Side-chain changes in a nanobody against a fungal ACB domain

The site on this ACB domain-containing protein from Dikarya posed a mixed chemical problem. Its helices and loops placed aromatic and aliphatic side chains among lysines, carboxylates and amides, so a binder had to cover nonpolar surface without stranding polar groups away from water. Nothing here was measured experimentally; structures and binding effects alike were computed.

Target sequence: MSSTDQKFEKARDIVNSLPKDGNDKPTTNEQLEFYGLYKQAIVGDVNTSRPGIMSFAERHKWDAWKAREGLSQEDAKTKYVEVSEELFIQSPWLNVLFLSSPLIASDSY

Starting nanobody sequence: EVQLVESGGGLVQPGGSLRLSCAASGFSLSDYYVGWFRQAPGQEREFVALIFDDGDIIDYSDSAKGRFTISRDNAKNTVYLQMNSLKPEDTGVYFCAAQGLWTGDDGGETLSYWGQGTQVTVSS

Predicted complex (target, then binder):
């Protein structure tokens, strides 16, 4: 497992620990960016059809993935890490939440 | 206990106006995309309008542009559709839907809530 892969998986785990409700959760645009980069990193270029208008949230998720078309999987992982680190550094509450999260301690094993 | 409830439908003459409301209970709309759709008898639901985030992005169908306005009041947990210059072709049941997304591992299910609909009838 490469250093990039290790950083990416840790970043994913950190992002998974973010609040899913309330004022501290990532904005919709932030959520879409993480989703698009994650899909590009794991799958590569989009390989499904654009969802229909009745599924407008899934449609925006797909568009976020499509917007990263052409990035290599390695570059998408690197960018995911950069975006997650910027979120932590620029949001002291999330940084404090991360440092006090018991999920990090349990994952060290 | 999680609900979207549409209101404000009714009978109106052509050229008239109605204001539809989509009120959420049991969850906060501030975290959701909200869309309006309509369905005429014997037809599929069609898109009318969408508001994204806090109103930064708004999209309308071609038939709604220039006549309808979607807006959001997060303090009241409600989305509105102001419908002006109504035409008989606007007749149908109007539904609101709230769809959010969850992040992290991308495997989160997109949450989707639909209202029961409110009837709009435009007739001379």
């Amino acid at each position: 497992m490469s250093s990039t892969d290790q950083k990416f998986e840790k970043a994913r785990d950190i992002v998974n620990s973010l609040p899913k409700d309330g004022n501290d959760k990532p904005t919709t645009n932030e959520q879409l960016e993480f989703y698009g980069l994650y899909k590009q990193a794991i799958v590569g270029d989009v390989n499904t059809s654009r969802p229909g208008i009745m599924s407008f949230a899934e449609r925006h998720k797909w568009d976020a993935w499509k917007a990263r078309e052409g990035l290599s999987q390695e570059d998408a992982k690197t960018k995911y890490v950069e975006v997650s680190e910027e979120l932590f550094i620029q949001s002291p509450w999330l940084n404090v939440l991360f440092l006090s999260s018991p999920l990090i301690a349990s994952d060290s094993y | 206990e999680v609900q979207l409830v549409e209101s404000g439908g009714g009978l109106v003459q052509p050229g008239g106006s109605l204001r539809l409301s989509c009120a959420a209970s049991g969850f906060s709309l501030s975290d959701y995309y909200v869309g309006w759709f309509r369905q005429a008898p014997g037809q599929e639901r069609e898109f009318v309008a969408l508001i994204f985030d806090d109103g930064d992005i708004i999209d309308y169908s071609d038939s709604a542009k220039g006549r309808f306005t979607i807006s959001r009041d997060n303090a009241k947990n409600t989305v509105y559709l102001q419908m002006n210059s109504l035409k008989p072709e606007d007749t149908g049941v109007y539904f609101c839907a709230a769809q959010g997304l969850w992040t992290g591992d991308d495997g989160g299910e997109t949450l989707s809530y639909w209202g029961q609909g409110t009837q709009v009838t435009v007739s001379s």

Residues were numbered sequentially along each chain, not by an antibody scheme. In the starting model, binder framework residues F37, R45, F47 and W114 together covered target I53, M54 and F56, while CDR3 reached across the adjoining surface. Each mutant was made from and compared with the template, meaning the best design up to that point.

Mutant 1. G100R and D105V, both in CDR3, were predicted to improve binding. The glycine had only grazed target A57, whereas the arginine formed a salt bridge with target D21. Binder D105 had scarcely reached target N16, but valine lay against target V15, N16 and Y80, with a backbone hydrogen bond to N16. Either the charge pair or the added packing could have been responsible, and both changes entered the template.

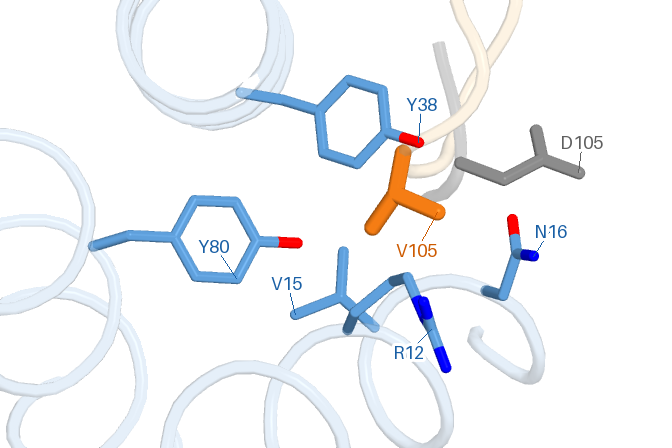
Binder D105V near target V15, N16 and Y80, with the old side chain gray, the new one orange and target residues blue. Here and below, any dashes link polar atoms that lie close in one sampled model; the text follows the consensus of the predictions, so the two can differ.

Mutant 2. Q99E, V105L and D106I in CDR3 were strongly disfavored by the calculation. In the template, binder Q99 hydrogen-bonded to the backbone of target M54, F56 and A57, while binder V105 and D106 both engaged target N16. The mutant had no reliable pose to inspect. Glutamate lacks glutamine's hydrogen-bond donor, a possible cause, but the three changes could not be separated.

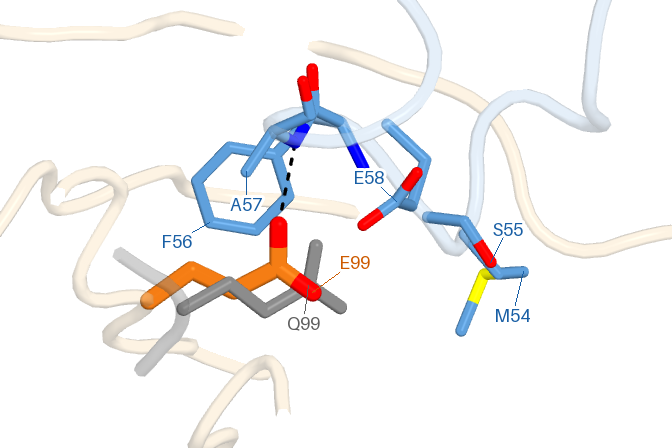
Binder Q99E beside the target stretch from M54 to E58.

Mutant 3. L50F in CDR2 with Q99N in CDR3 ranked far lower. Binder position 50 exchanged its contact with target F56 for one with H60. Asparagine still touched target F56 and A57 but made none of glutamine's backbone hydrogen bonds, and the salt bridges to target D21 and K25 also disappeared. An amide one methylene shorter may have lacked the reach, although the bulkier phenylalanine could have contributed.

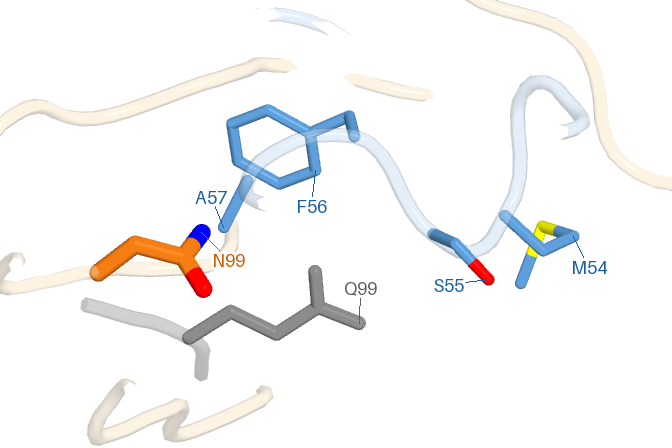
Binder Q99N with target M54, S55, F56 and A57.

Mutant 4. Y33A in CDR1 and A97W in CDR3 gave a nanobody predicted to bind much more weakly. The tyrosine had rested on target T28, F56, A57 and H60, and the alanine on target F56. The new complex was too uncertain to assign contacts, leaving it unclear whether removing one ring or introducing the other mattered more.

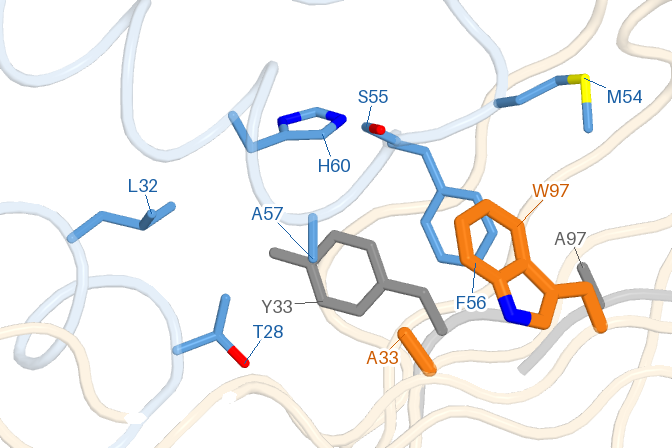
Binder Y33A and A97W amid target T28, M54, F56, A57 and H60.

Mutant 5. S28T in CDR1 together with Q99E was predicted to impair binding severely. Again, no dependable binding geometry emerged. Because binder S28 had made no persistent target contact, suspicion fell on position 99, where a carboxylate replaced the amide that had bonded to the target backbone.

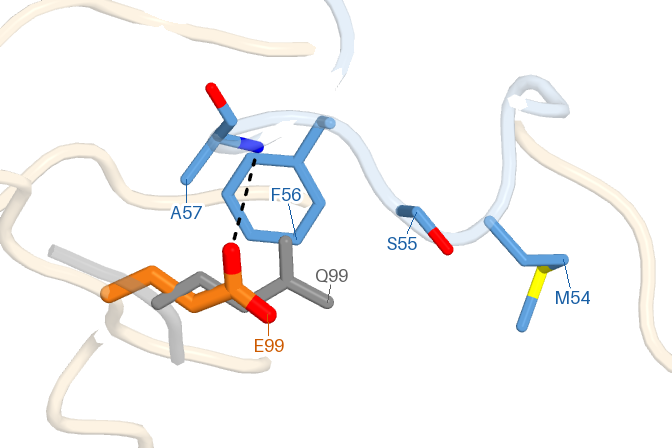
Binder Q99E alongside target residues M54 to A57.

Mutant 6. T110Y in CDR3 ranked lower. Threonine had both touched and hydrogen-bonded to target E58, whereas tyrosine kept only the packing. Nearby binder G108 also lost its backbone hydrogen bond to target K61. Both side chains carry a hydroxyl, but tyrosine probably held it too far from the main chain to preserve this polar arrangement.

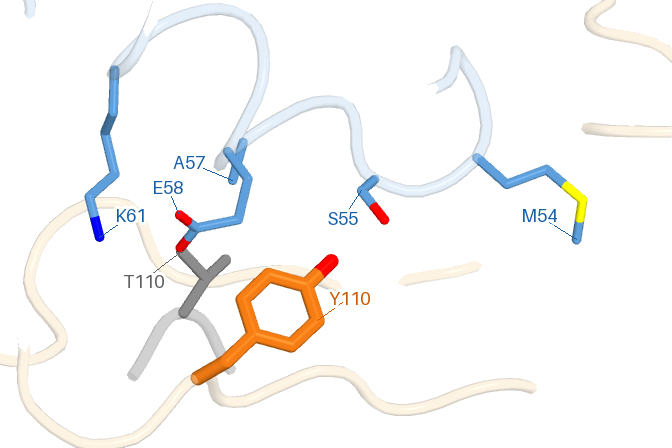
Binder T110Y near target A57, E58 and K61.

Mutant 7. The calculation disfavored the CDR3 pair T103E and T110F. Binder position 103 only brushed target K20 with either side chain. Phenylalanine at 110 made no lasting contact, giving up the bonds to target E58, and the link from binder G108 to target K61 vanished again. The resemblance to T110Y suggested that a ring was a poor substitute for this small polar residue.

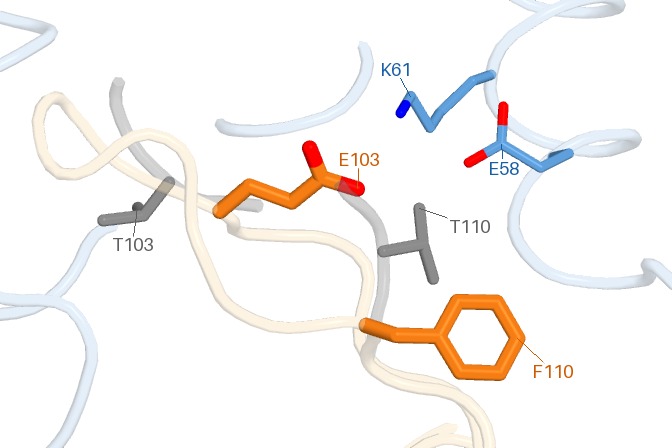
Binder T110F and T103E with target E58 and K61, the old binder superposed on the new pose.

Mutant 8. Y33N in CDR1 left the ranking essentially unchanged, and the template was retained. Asparagine kept contact with target F56 but not T28, A57 or H60, and binder D31 lost its salt bridge to target K25. The tyrosine's broad contacts apparently brought little net benefit.

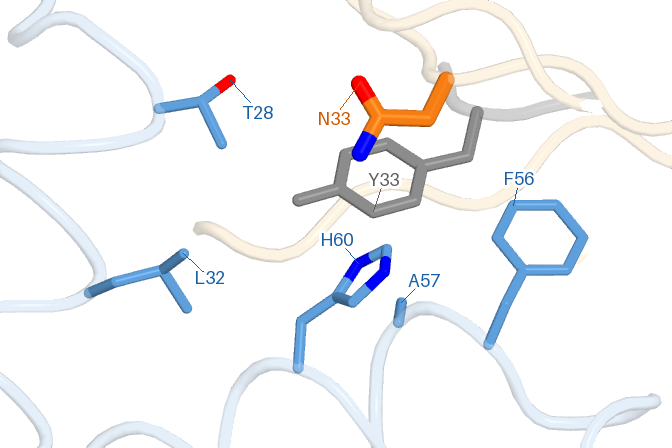
Binder Y33N among target T28, F56, A57 and H60.

Mutant 9. G35I in CDR1, with R100K and L101I in CDR3, ranked much lower. Lysine preserved the salt bridge to target D21, and binder I101 stayed against target L32, A57 and K61. Binder I35 now met target F56, which glycine had hardly reached, while binder A97 lost that ring and binder F37 lost target I53. Crowding around the nonpolar patch was a plausible explanation, though no change was isolated.

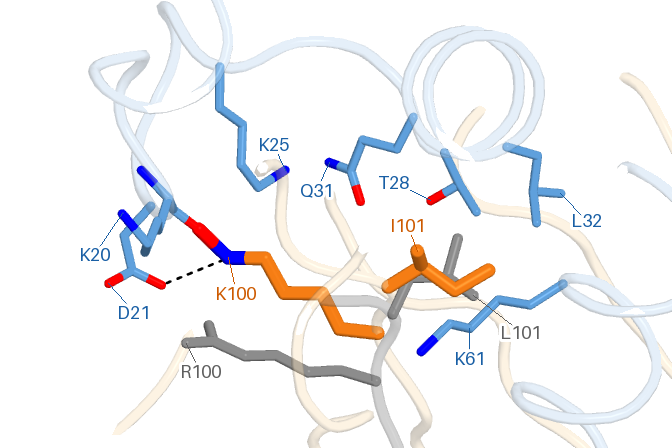
Binder L101I and R100K with target D21, Q31, L32 and K61.

Mutant 10. G108L in CDR3 was predicted to impair binding. Leucine kept the backbone hydrogen bond to target K61 and added packing against target Q31, Y35 and K61, while binder Q99 lost touch with target S55. These contacts did not readily explain the result; the loop may have depended on glycine's conformational freedom.

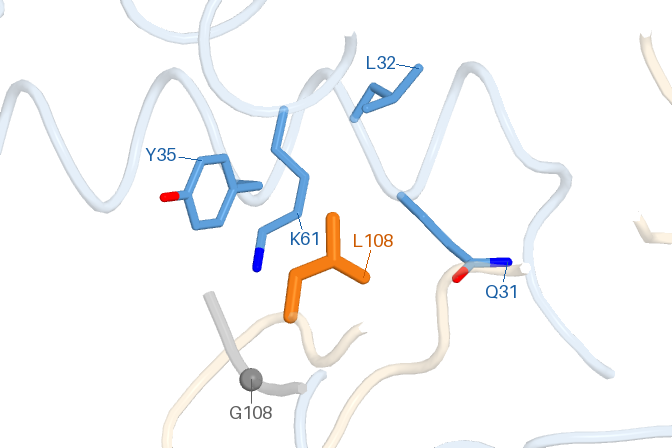
Binder G108L near target Q31, Y35 and K61, with the old binder overlaid on the new pose.

Mutant 11. Y33A alone was favored by the calculation and was carried forward. Of the tyrosine's partners, alanine retained only target F56, but binder D31 and D54 gained hydrogen bonds to the backbone of target G22 and T28, respectively. A very small side chain may have let CDR1 and CDR2 settle in a way that asparagine had not. This also pointed to A97W as the likely liability in mutant 4.

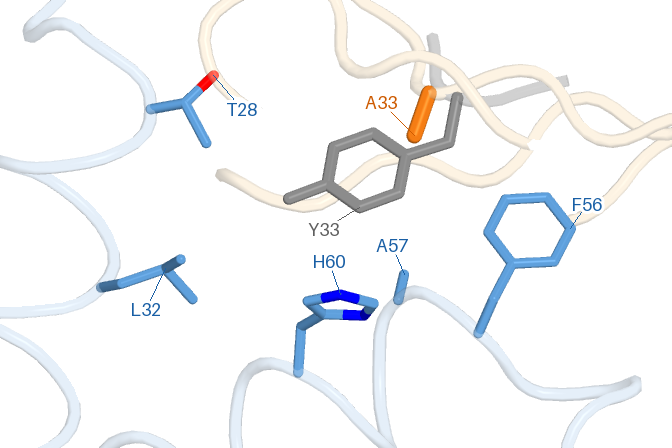
Binder Y33A with target T28, L32, F56, A57 and H60.

Mutant 12. With I57S in CDR2 and Q99E, the nanobody was predicted to bind far more weakly. Serine gave up isoleucine's packing against target T28 and H60. Glutamate still hydrogen-bonded to the backbone of target F56 and A57, but no longer to M54. That fitted a carboxylate able to accept from backbone NH groups yet unable to donate to a carbonyl, though the lost CDR2 packing may have shared the blame.

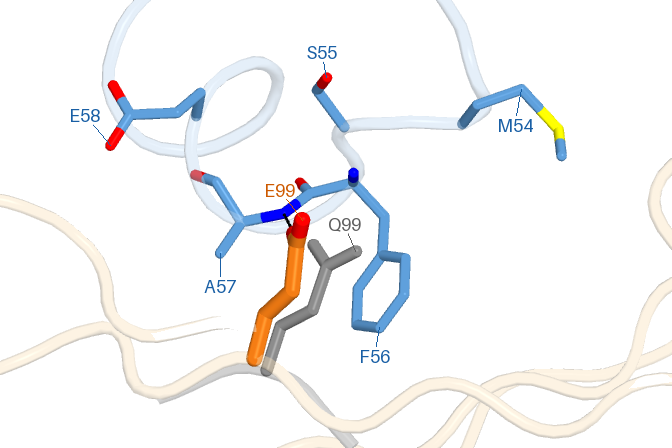
Binder Q99E next to target M54, S55, F56, A57 and E58.

Mutant 13. A97Y, at the base of CDR3, was heavily disfavored by the calculation. Alanine had sat directly against target F56, yet the much larger tyrosine only skimmed target M54 and F56. Binder D54 also lost its packing against target T28. Together with the mutant containing A97W, this suggested room for a methyl group but not an aromatic ring.

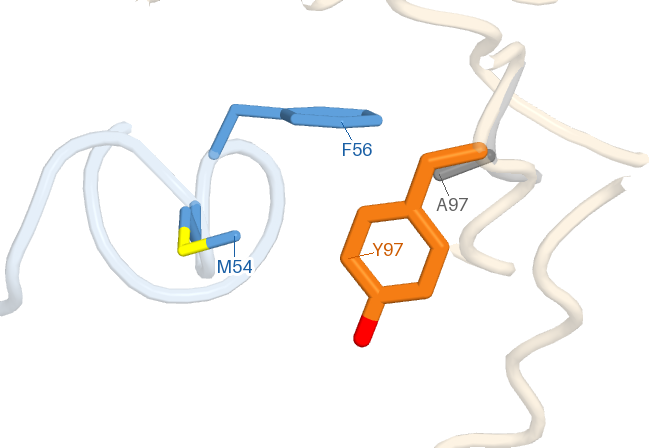
Binder A97Y beside target M54 and F56.

Mutant 14. Q99Y, L101Y and V105T in CDR3 ranked far below the template. Binder Y99 hydrogen-bonded to target H60 in place of glutamine's backbone partners, binder Y101 bonded to the backbone of target A57, and binder T105 lost valine's contacts with target V15 and N16. The nanobody shifted, and its A33 left target F56. The new bonds apparently failed to compensate for disturbing the original fit.

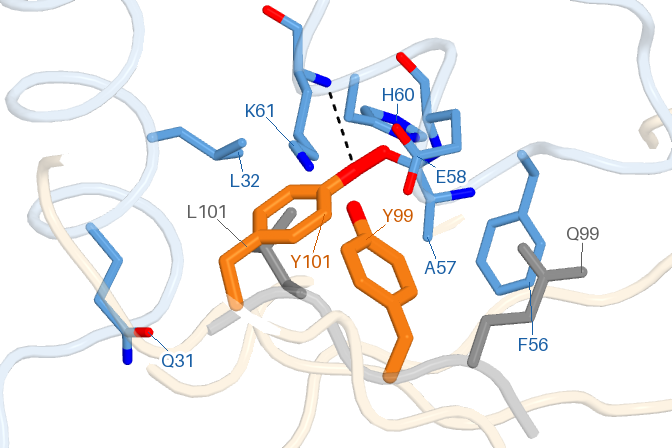
Binder L101Y and Q99Y among target Q31, L32, F56, A57 and H60.

Mutant 15. L101D and G108S in CDR3 were predicted to impair binding. Leucine had lain against target T28, Q31, L32 and K61, whereas aspartate touched only target A57 and K61. Binder position 108 was peripheral before and after. Lost nonpolar packing and the expense of desolvating a carboxylate seemed the likelier causes, although replacing the glycine could also have mattered.

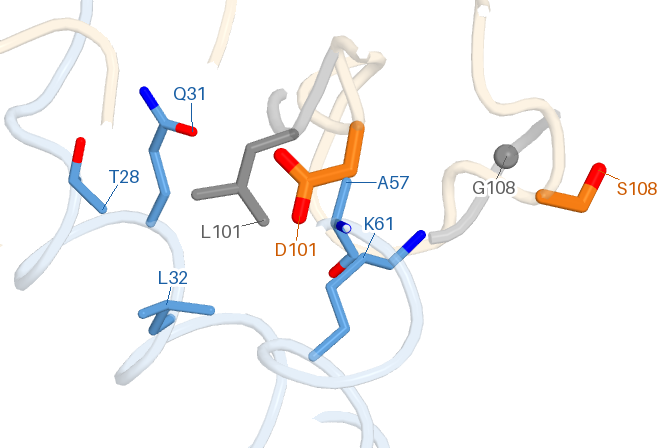
Binder L101D and G108S near target T28, Q31, L32 and K61.

Mutant 16. F52S in CDR2 combined with L101E in CDR3 ranked lower. Phenylalanine had covered target T28 and H60, and serine hardly reached T28. Glutamate touched target A57 and hydrogen-bonded to H60 but abandoned leucine's contacts. Both changes removed hydrophobic cover around target T28, so either could have accounted for the decline.

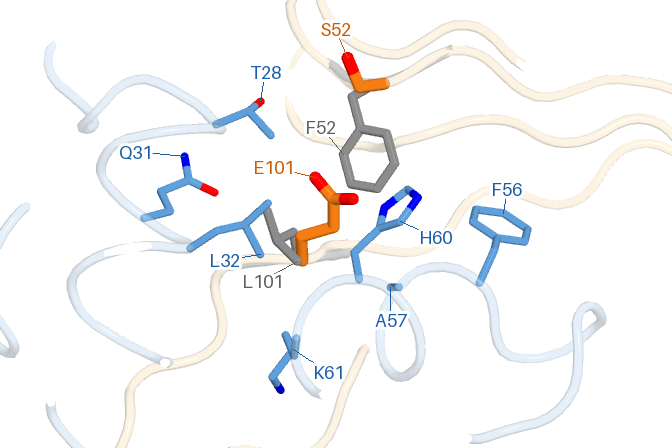
Binder L101E and F52S with target T28, L32, A57 and H60.

Mutant 17. D31T, D56S and R100E, one in each CDR, gave a design predicted to bind more tightly, which became the template. Threonine touched target K20 and removed a negative charge near target D21, at the cost of a salt bridge to target K25. Binder E100 formed a salt bridge with target K20, whose backbone arginine had bonded to. Binder S56 largely withdrew from target T28 and N29, while binder S30 and D53 gained hydrogen bonds to target D21 and Q31, respectively. Better charge matching was a reasonable inference, but the credit belonged to the combination.

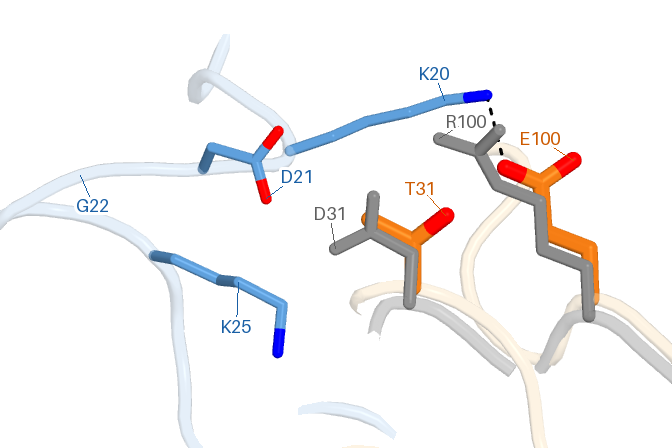
Binder D31T and R100E beside target K20, D21, G22 and K25.

Mutant 18. V105G and D106I in CDR3 ranked about level with the template and were not kept. Glycine surrendered valine's packing against target R12, N16 and Y38. Isoleucine took up those same residues, where aspartate had touched only target Y38. One branched side chain may simply have stood in for its neighbor.

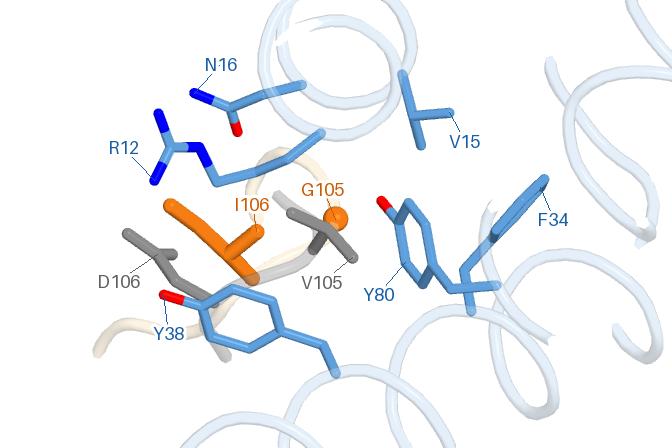
Binder V105G and D106I near target R12, N16, F34 and Y38.

The best design overall was mutant 17, which differed from the start by D31T, Y33A, D56S, G100E and D105V. It ranked far higher than the starting nanobody, and its interface was predicted with confidence.

Final nanobody sequence: EVQLVESGGGLVQPGGSLRLSCAASGFSLSTYAVGWFRQAPGQEREFVALIFDDGSIIDYSDSAKGRFTISRDNAKNTVYLQMNSLKPEDTGVYFCAAQELWTGVDGGETLSYWGQGTQVTVSS

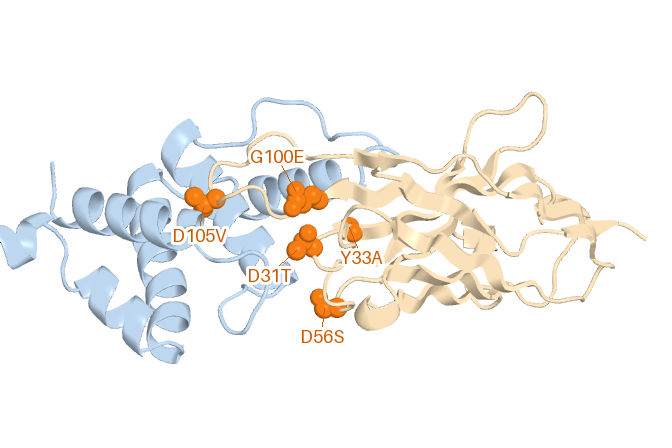
The final complex, with the target pale blue, the binder pale orange and side chains that differ from the start as orange spheres.

Overall, the predictions favored a close nonpolar fit around target I53, M54 and F56. Binder F37, R45, F47, L50 and W114 supplied it, along with alanines at 33 and 97. Beside this patch, the calculation preferred glutamine at binder 99, probably because its amide had both the reach and the donor needed for the target backbone. Every mutant replacing it ranked far lower, although each carried other changes too.

Elsewhere, the favored designs placed hydrophobic binder F52, I57 and L101 around target T28, and the small hydroxyl-bearing T110 against target E58 and K61. They kept glycine at binder 108 and offered a branched aliphatic side chain, from 105 or perhaps 106, to the surface around target N16 and Y38. Facing target K20 and D21, the best combination had a neutral residue at binder 31 and a carboxylate at 100. The predictions argued against aromatic rings at binder 97 or 110, leucine at 108 and, less directly, acids at 99 or 101. They favored side chains sized to the available space, with polar groups placed where the target offered a partner.